A binder for this site on an ArsR family transcriptional regulator from Actinomycetes faced a mixed chemical problem. Acidic side chains, costly to strip of water, lay beside small hydrophobic patches on a surface built from helices, strands and loops.

The target sequence was: MTETETLAPVAPLPTVLGALQDPVRLEMVRRLSNAGTAVRCGALYDVINKSTATHHFRILREAGIIERLVIDGHTCQRLRADDLESALPGVLPAIVDAANRASGD

The starting nanobody was: EVQLVESGGGVVQPGGSLRLSCAASGFTFSDYRMSWVRQAPGKGPEWVSYISGRGLYIRYADSVKGRFTISRDNSKNTLYLQMNSLRPEDTALYYCAKPYFDGSSGKDMLSSQGTLVTVSS

Here is the predicted structure of the unmutated complex.
Amino acid sequence: MTETETLAPVAPLPTVLGALQDPVRLEMVRRLSNAGTAVRCGALYDVINKSTATHHFRILREAGIIERLVIDGHTCQRLRADDLESALPGVLPAIVDAANRASGD
Amino acid sequence: EVQLVESGGGVVQPGGSLRLSCAASGFTFSDYRMSWVRQAPGKGPEWVSYISGRGLYIRYADSVKGRFTISRDNSKNTLYLQMNSLRPEDTALYYCAKPYFDGSSGKDMLSSQGTLVTVSS
């Protein structure tokens, strides 16, 4: 059973860019984009603790970049790719492409 | 049960065109990003393109940009790949894929069996 929250609107460009300027949040978004589906929260970070990761997830959610879901008892995040493209055409693809090139993907 | 069934492969001359289809059932099609993947003889899988659930976010591999077009018709639960200006190096088994959620990194995919595309003179 999938649970969804009420979604904030996608924020203006400066706010979305501010949310993505942090290296940890950029990497979270890169992983979500490459996955193409919901991802358990623990798979979106490596070296930071859970409370730090939760802070980053909130920033991304409030900017309208991701949504939180509960799937089979697990808290997951999913990229709002269609909403982002509707609000800010071409922005997320360009950022993810650059991030993938920098990581060697 | 989730099923992905592809069609439209065949033999075509260089410069030709083909349109692949992938019929989906057993899940809410519009909720999922869908992908096309190809595997050439003797090589590993190569990711070709993907399209978001509502079709607004689309990506292509550099090797196919400008020649291939991914699309979907959510009313028919069908994914498409229009392949134009085909080259011999496009020869491969082409299959569609859906992300499989199991709580991992999100690399797991459920794939169709594939349809062979052969580009030769």

All structures and effects on binding were computed, not measured. Residues are numbered sequentially along each chain, without an antibody numbering scheme. Each variant was made from the best design so far and compared with it.

The first variant, R59M with P99Q, was predicted to weaken binding. Binder Arg59, at the end of CDR2, had formed a salt bridge with target Asp97 and rested on Pro93, while Pro99 in CDR3 had lain against target Gly36 and Thr37. The variant had no reliable modelled pose. Loss of the charge pair was a plausible cause, but the two substitutions could not be separated.

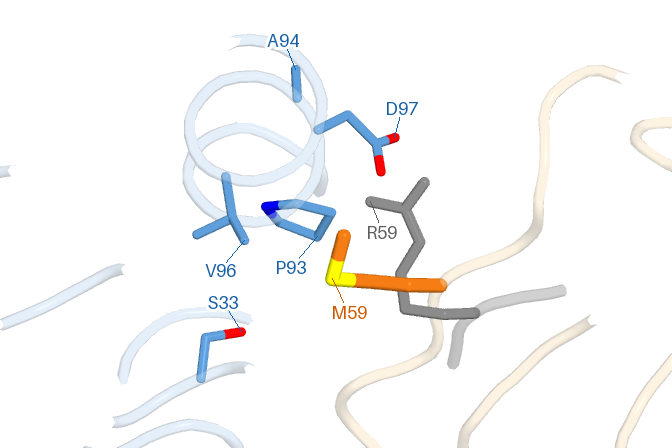
R59M is shown near target Ser33, Pro93, Val96 and Asp97, with the old side chain gray, the new one orange and target residues blue. Throughout, dashed lines are the polar contacts of just the one model drawn; a bond that most other predictions lack is treated as absent in the text.

S104M, in CDR3, left predicted binding about the same and was not kept. Serine had only grazed target Val39, and methionine found no steady partner, while binder Phe101 lost its packing against target Cys76.

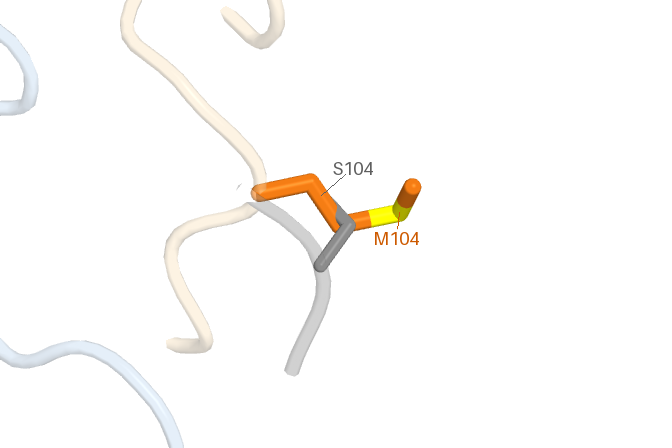
S104M is shown with no target residue close enough to be drawn.

R59Q was expected to reduce affinity. Glutamine can form hydrogen bonds, but it is shorter than arginine and has no charge to pair with target Asp97. The complex could no longer be modelled with confidence, which suggested that the reach and charge of binder Arg59 mattered in their own right.

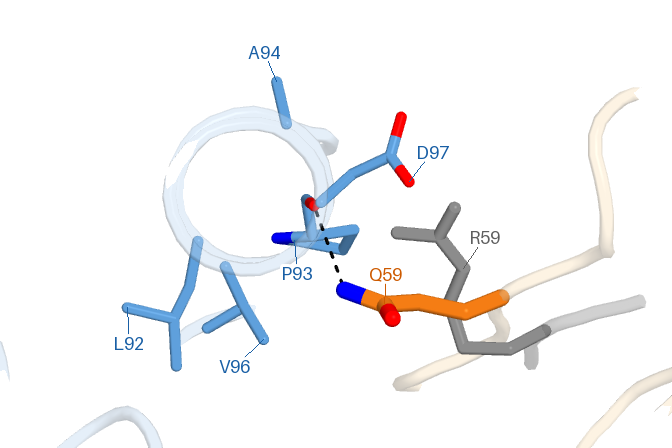
R59Q is shown with target Leu92, Pro93, Ala94, Val96 and Asp97.

D102E, in CDR3, was computed to be neutral and was set aside. Aspartate had brushed target Arg40, whereas the longer glutamate packed against target Arg78 and formed a salt bridge with it. The pose shifted, giving binder Tyr50 and Tyr57 new contacts but costing binder Arg33 its hydrogen bonds to the backbone of target Ser33 and Asn34. Gains and losses apparently cancelled.

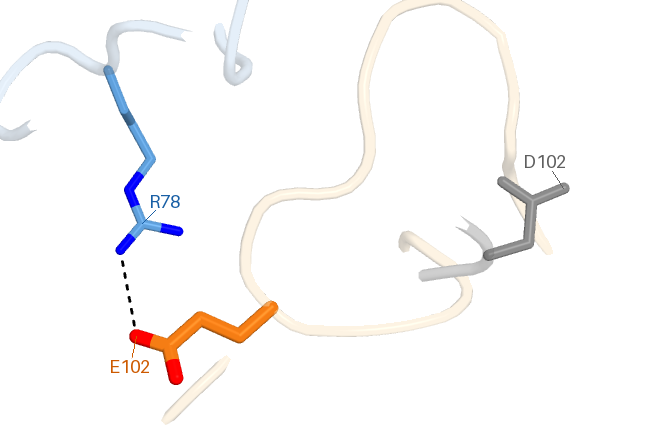
D102E is shown beside target Arg78, with the old binder laid onto the new pose.

D102S with G103P came out behind in the prediction. Both original residues had made only glancing contact with target Arg40, and the variant had no dependable pose, so the contacts explained little. Proline may have forbidden a loop shape that glycine allowed, although the lost charge could also have contributed.

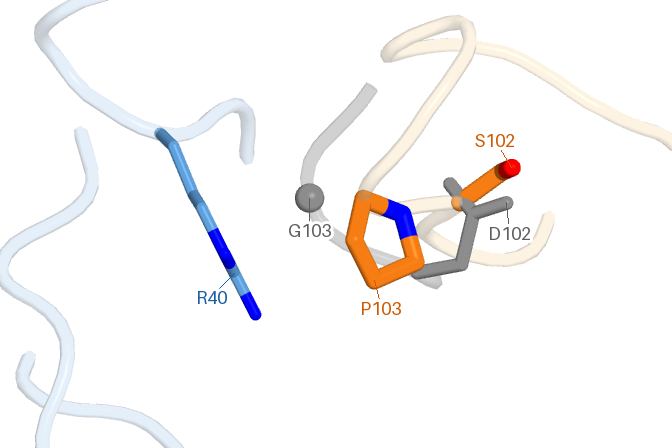
G103P and D102S are shown near target Arg40, with the variant laid onto the earlier design's pose.

D31Y with F101K came out level in the prediction and was not retained. In CDR1, Asp31 had skimmed target Arg78, and tyrosine made no lasting contact. Binder Phe101 had packed against target Ala38, Ile71 and Cys76, whereas lysine, in a shifted pose, scarcely reached Ile71 and Asp72. The contacts did not explain why this lost packing was tolerated.

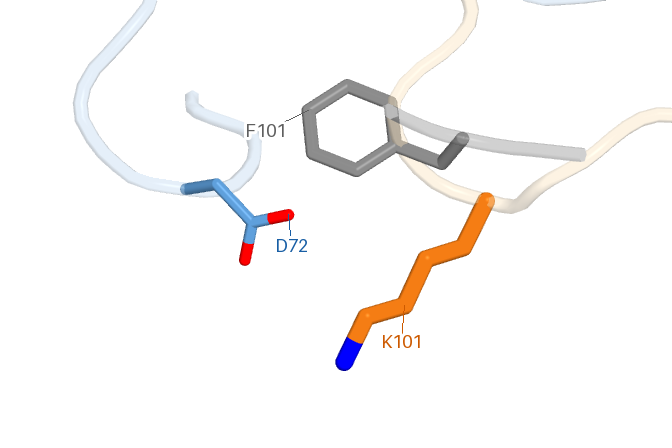
F101K is shown near target Asp72, with the old binder laid onto the new pose.

G53Q, in CDR2, was predicted to strengthen binding, giving a new best design so far. Both residues hydrogen-bonded to target Asp82 through their backbone. The pose shifted, however, and binder Tyr50 gained a hydrogen bond to the backbone of target Ser33, while binder Arg59, Pro99 and Phe101 lost some packing. The benefit may therefore have been indirect, arising from how the nanobody was seated.

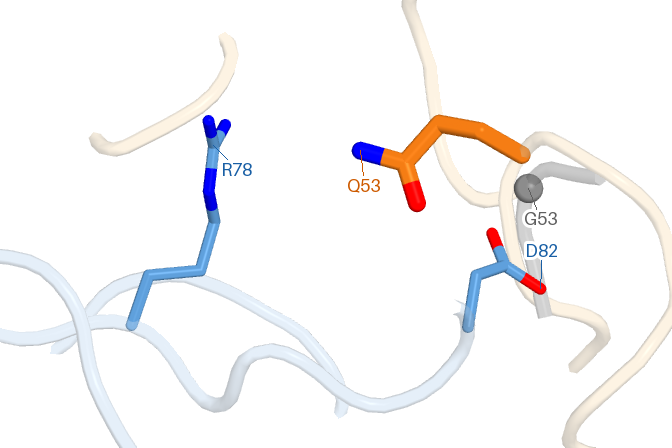
G53Q is shown with target Arg78 and Asp82.

The variant carrying S52N and S104T was expected to be a much weaker binder. Binder Ser52 had hydrogen-bonded to target Asp82, while binder Ser104 had merely brushed target Ala38. No reliable pose emerged. Asparagine may have fitted poorly where a small hydroxyl met the carboxylate, though neither substitution was tested alone.

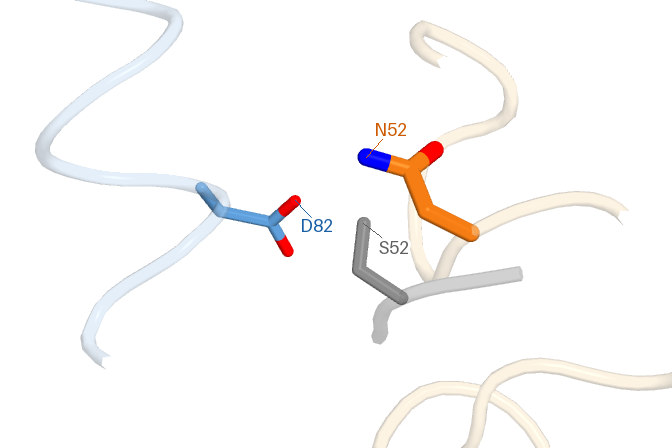
S52N is shown beside target Asp82.

R54Y with G103M was computed to be strongly unfavorable. Arg54 in CDR2 had formed salt bridges with target Asp82 and Asp83, which a neutral tyrosine could not replace. Binder Gly103 had lightly touched target Thr37, Ala38 and Cys76. The variant could not be placed confidently, and either lost charge pairing or added bulk in CDR3 could have been responsible.

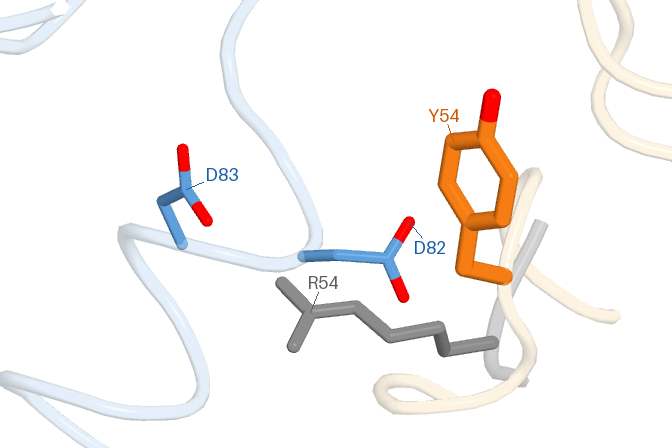
R54Y is shown with target Asp82 and Asp83.

G55R was predicted to weaken binding. Like glycine, arginine only grazed target Asp82, so a positive charge near an acid yielded no salt bridge. The contacts did not account for the decline, but this CDR2 turn may have depended on backbone angles most accessible to glycine.

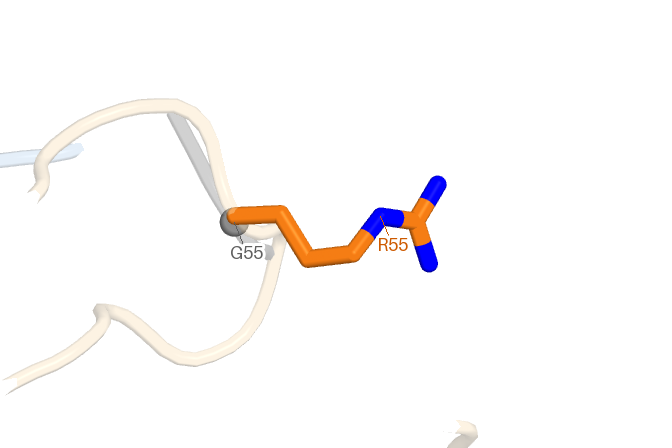
G55R is shown with no target residue within drawing distance.

L56E with G103F came out far behind in the prediction. Leu56 in CDR2 had packed against target Asp82, Glu85 and Ser86. Glutamate kept the backbone hydrogen bond to Asp82 but lost the Ser86 contact, and binder Arg54 lost its salt bridge to Asp82. Repulsion among carboxylates was a reasonable inference, although binder Phe103, which found no steady contact, might also have done harm.

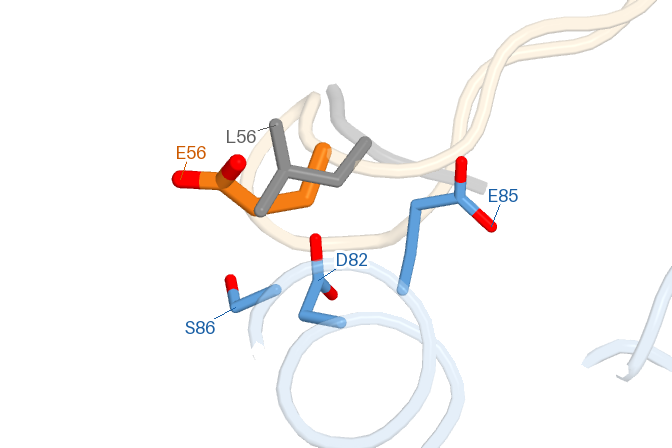
L56E is shown with target Asp82, Glu85 and Ser86.

S105Q was expected to leave affinity essentially unchanged and was not carried forward. This CDR3 serine had no stable partner, and glutamine only just reached target Thr37 and Val39, apparently too lightly to matter.

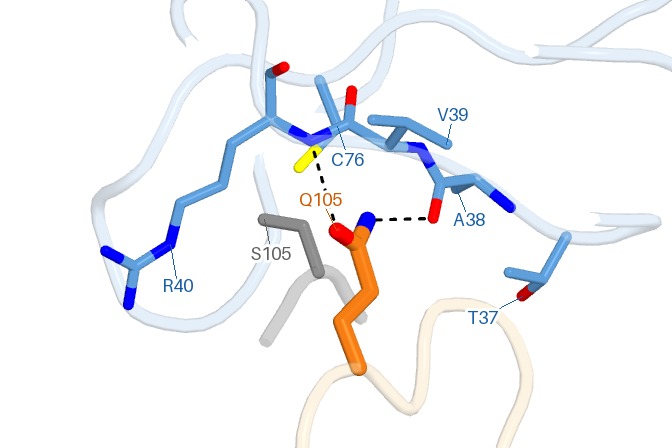
S105Q is shown with target Thr37, Ala38, Val39, Arg40 and Cys76.

G106Y was expected to enhance affinity and joined G53Q in the best design so far. Glycine had made no steady contact, whereas tyrosine extended from CDR3 to pack against target Thr37, Ala38 and Ile71. Its broad ring probably helped by shielding their nonpolar groups from water.

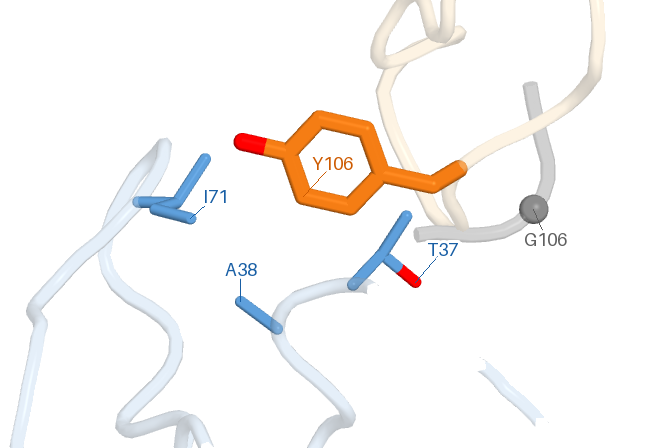
G106Y is shown with target Thr37, Ala38 and Ile71, with the old binder laid onto the new pose.

Y57T was predicted to weaken binding greatly. Tyr57 in CDR2 had hydrogen-bonded to target Ser33 while lying against Leu79, Ala81, Leu92 and Pro93, and no trustworthy pose was found without it. Threonine retained a hydroxyl but was presumably too short to cover the hydrophobic patch and reach the serine.

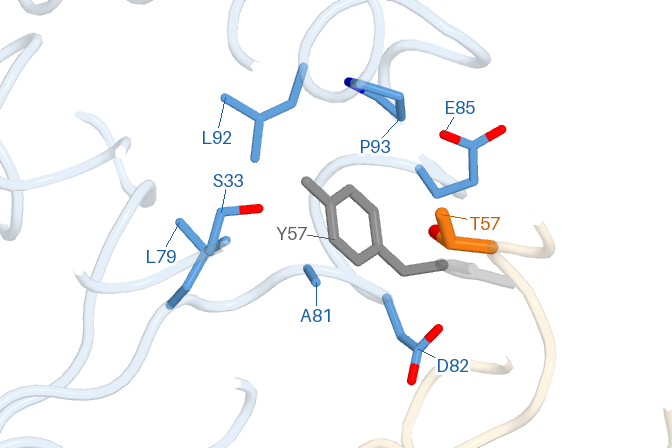
Y57T is shown among target residues including Ser33, Leu79, Ala81, Leu92 and Pro93.

Q53N was computed to be highly unfavorable. Shortening the side chain by one methylene reduced the backbone hydrogen bond with target Asp82 to a faint contact. Elsewhere, binder Arg33 lost a hydrogen bond to target Gly36, binder Lys65 its salt bridge with target Asp97, and binder Tyr106 its packing against target Ile71. Since glycine had also supported the Asp82 bond, length alone was an unlikely explanation, and asparagine may have favored a different loop geometry.

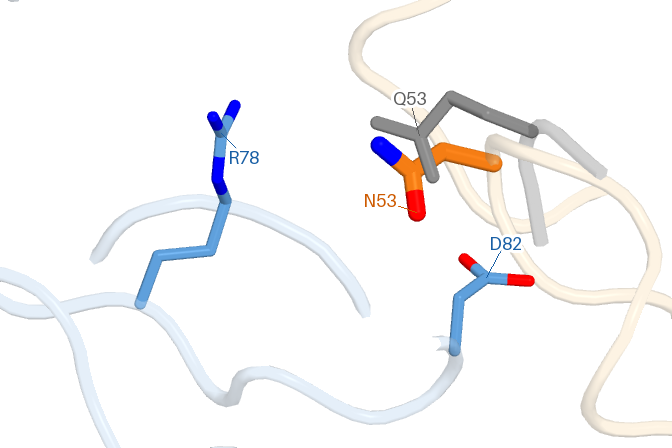
Q53N is shown with target Arg78 and Asp82.

F101Y with S104Y came out ahead in the prediction, and both were kept. Binder Tyr101 packed against target Ile71 and Asp72, as phenylalanine had. Binder Tyr104 preserved serine's backbone hydrogen bond to target Arg40 and added packing against that residue. Aromatic rings pair well with arginine, which offered a plausible reason, but neither substitution could be credited alone.

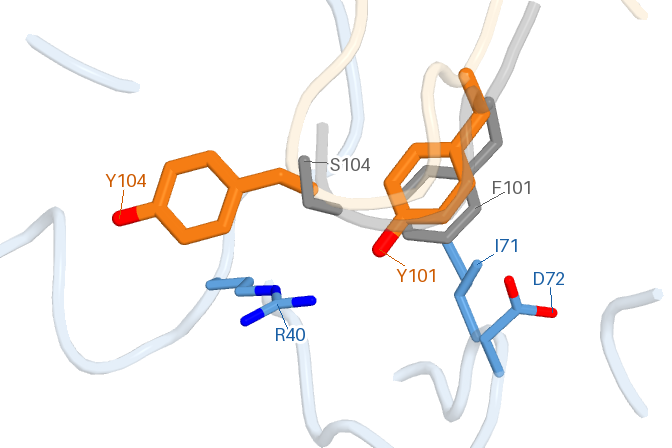
F101Y and S104Y are shown with target Arg40, Ile71 and Asp72.

L56G with G103P was expected to reduce affinity sharply. Binder Gly56 kept the backbone hydrogen bond to target Asp82 but gave up leucine's packing against Asp82, Glu85 and Ser86. Proline lost the backbone hydrogen bond between binder Gly103 and target Arg40. The pose also shifted, separating binder Tyr50 from target Ser33 and Gly36. Lost packing and a constrained CDR3 may both have contributed.

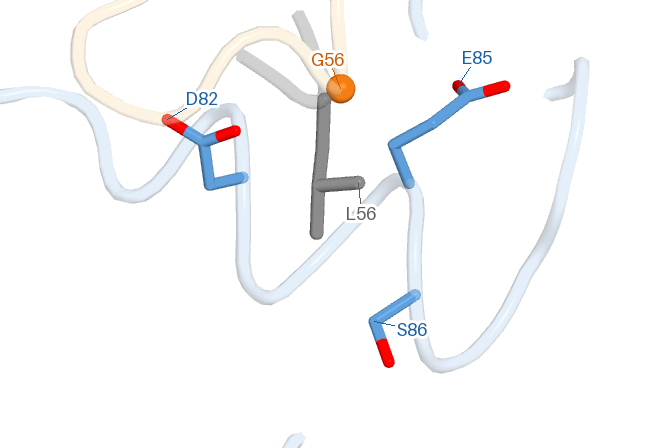
L56G is shown with target Asp82, Glu85 and Ser86.

The best design overall carried G53Q, F101Y, S104Y and G106Y. It had a confidently modelled interface and was expected to be a far stronger binder than the starting nanobody.

Its sequence was: EVQLVESGGGVVQPGGSLRLSCAASGFTFSDYRMSWVRQAPGKGPEWVSYISQRGLYIRYADSVKGRFTISRDNSKNTLYLQMNSLRPEDTALYYCAKPYYDGYSYKDMLSSQGTLVTVSS

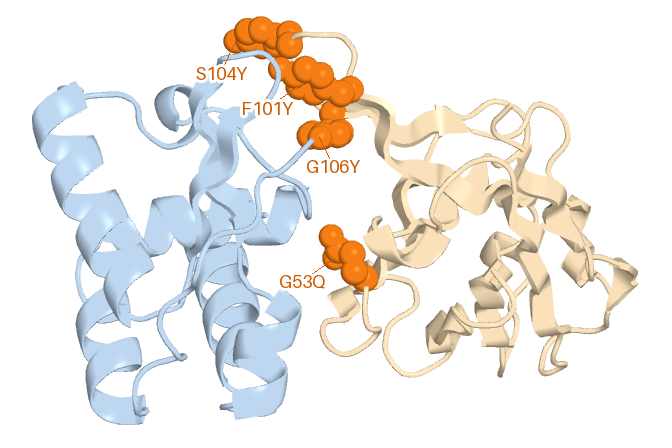
The whole final complex is shown with the target pale blue, the binder pale orange and the side chains that differ from the start as orange spheres.

Against this target, the predictions favored a CDR2 that surrounded target Asp82 with hydrogen bonds, from the small hydroxyl of binder Ser52 and the backbones of Gln53, Arg54 and Leu56. They favored positive side chains at binder positions 54 and 59, facing target Asp82 and Asp83 at one end and Asp97 at the other. Packing was best supplied by leucine at binder position 56 and by tyrosine at 57, whose ring covered the patch around target Leu92. Binder Arg33 and Tyr50 also bonded to the target backbone, though neither was varied.

In CDR3, the predictions favored aromatic rings with a surface to rest on: Tyr106 against target Thr37, Ala38 and Ile71, and the pair Tyr101 and Tyr104 against target Ile71 and Arg40, respectively. On the binder, they disfavored asparagine at 53, arginine in place of Gly55, a small side chain at 57 and a neutral one at 59. Less certainly, because these substitutions came in pairs, they argued against enlarging Ser52, removing the charge at 54, placing an acid or glycine at 56, and replacing Gly103 with anything bulky or rigid.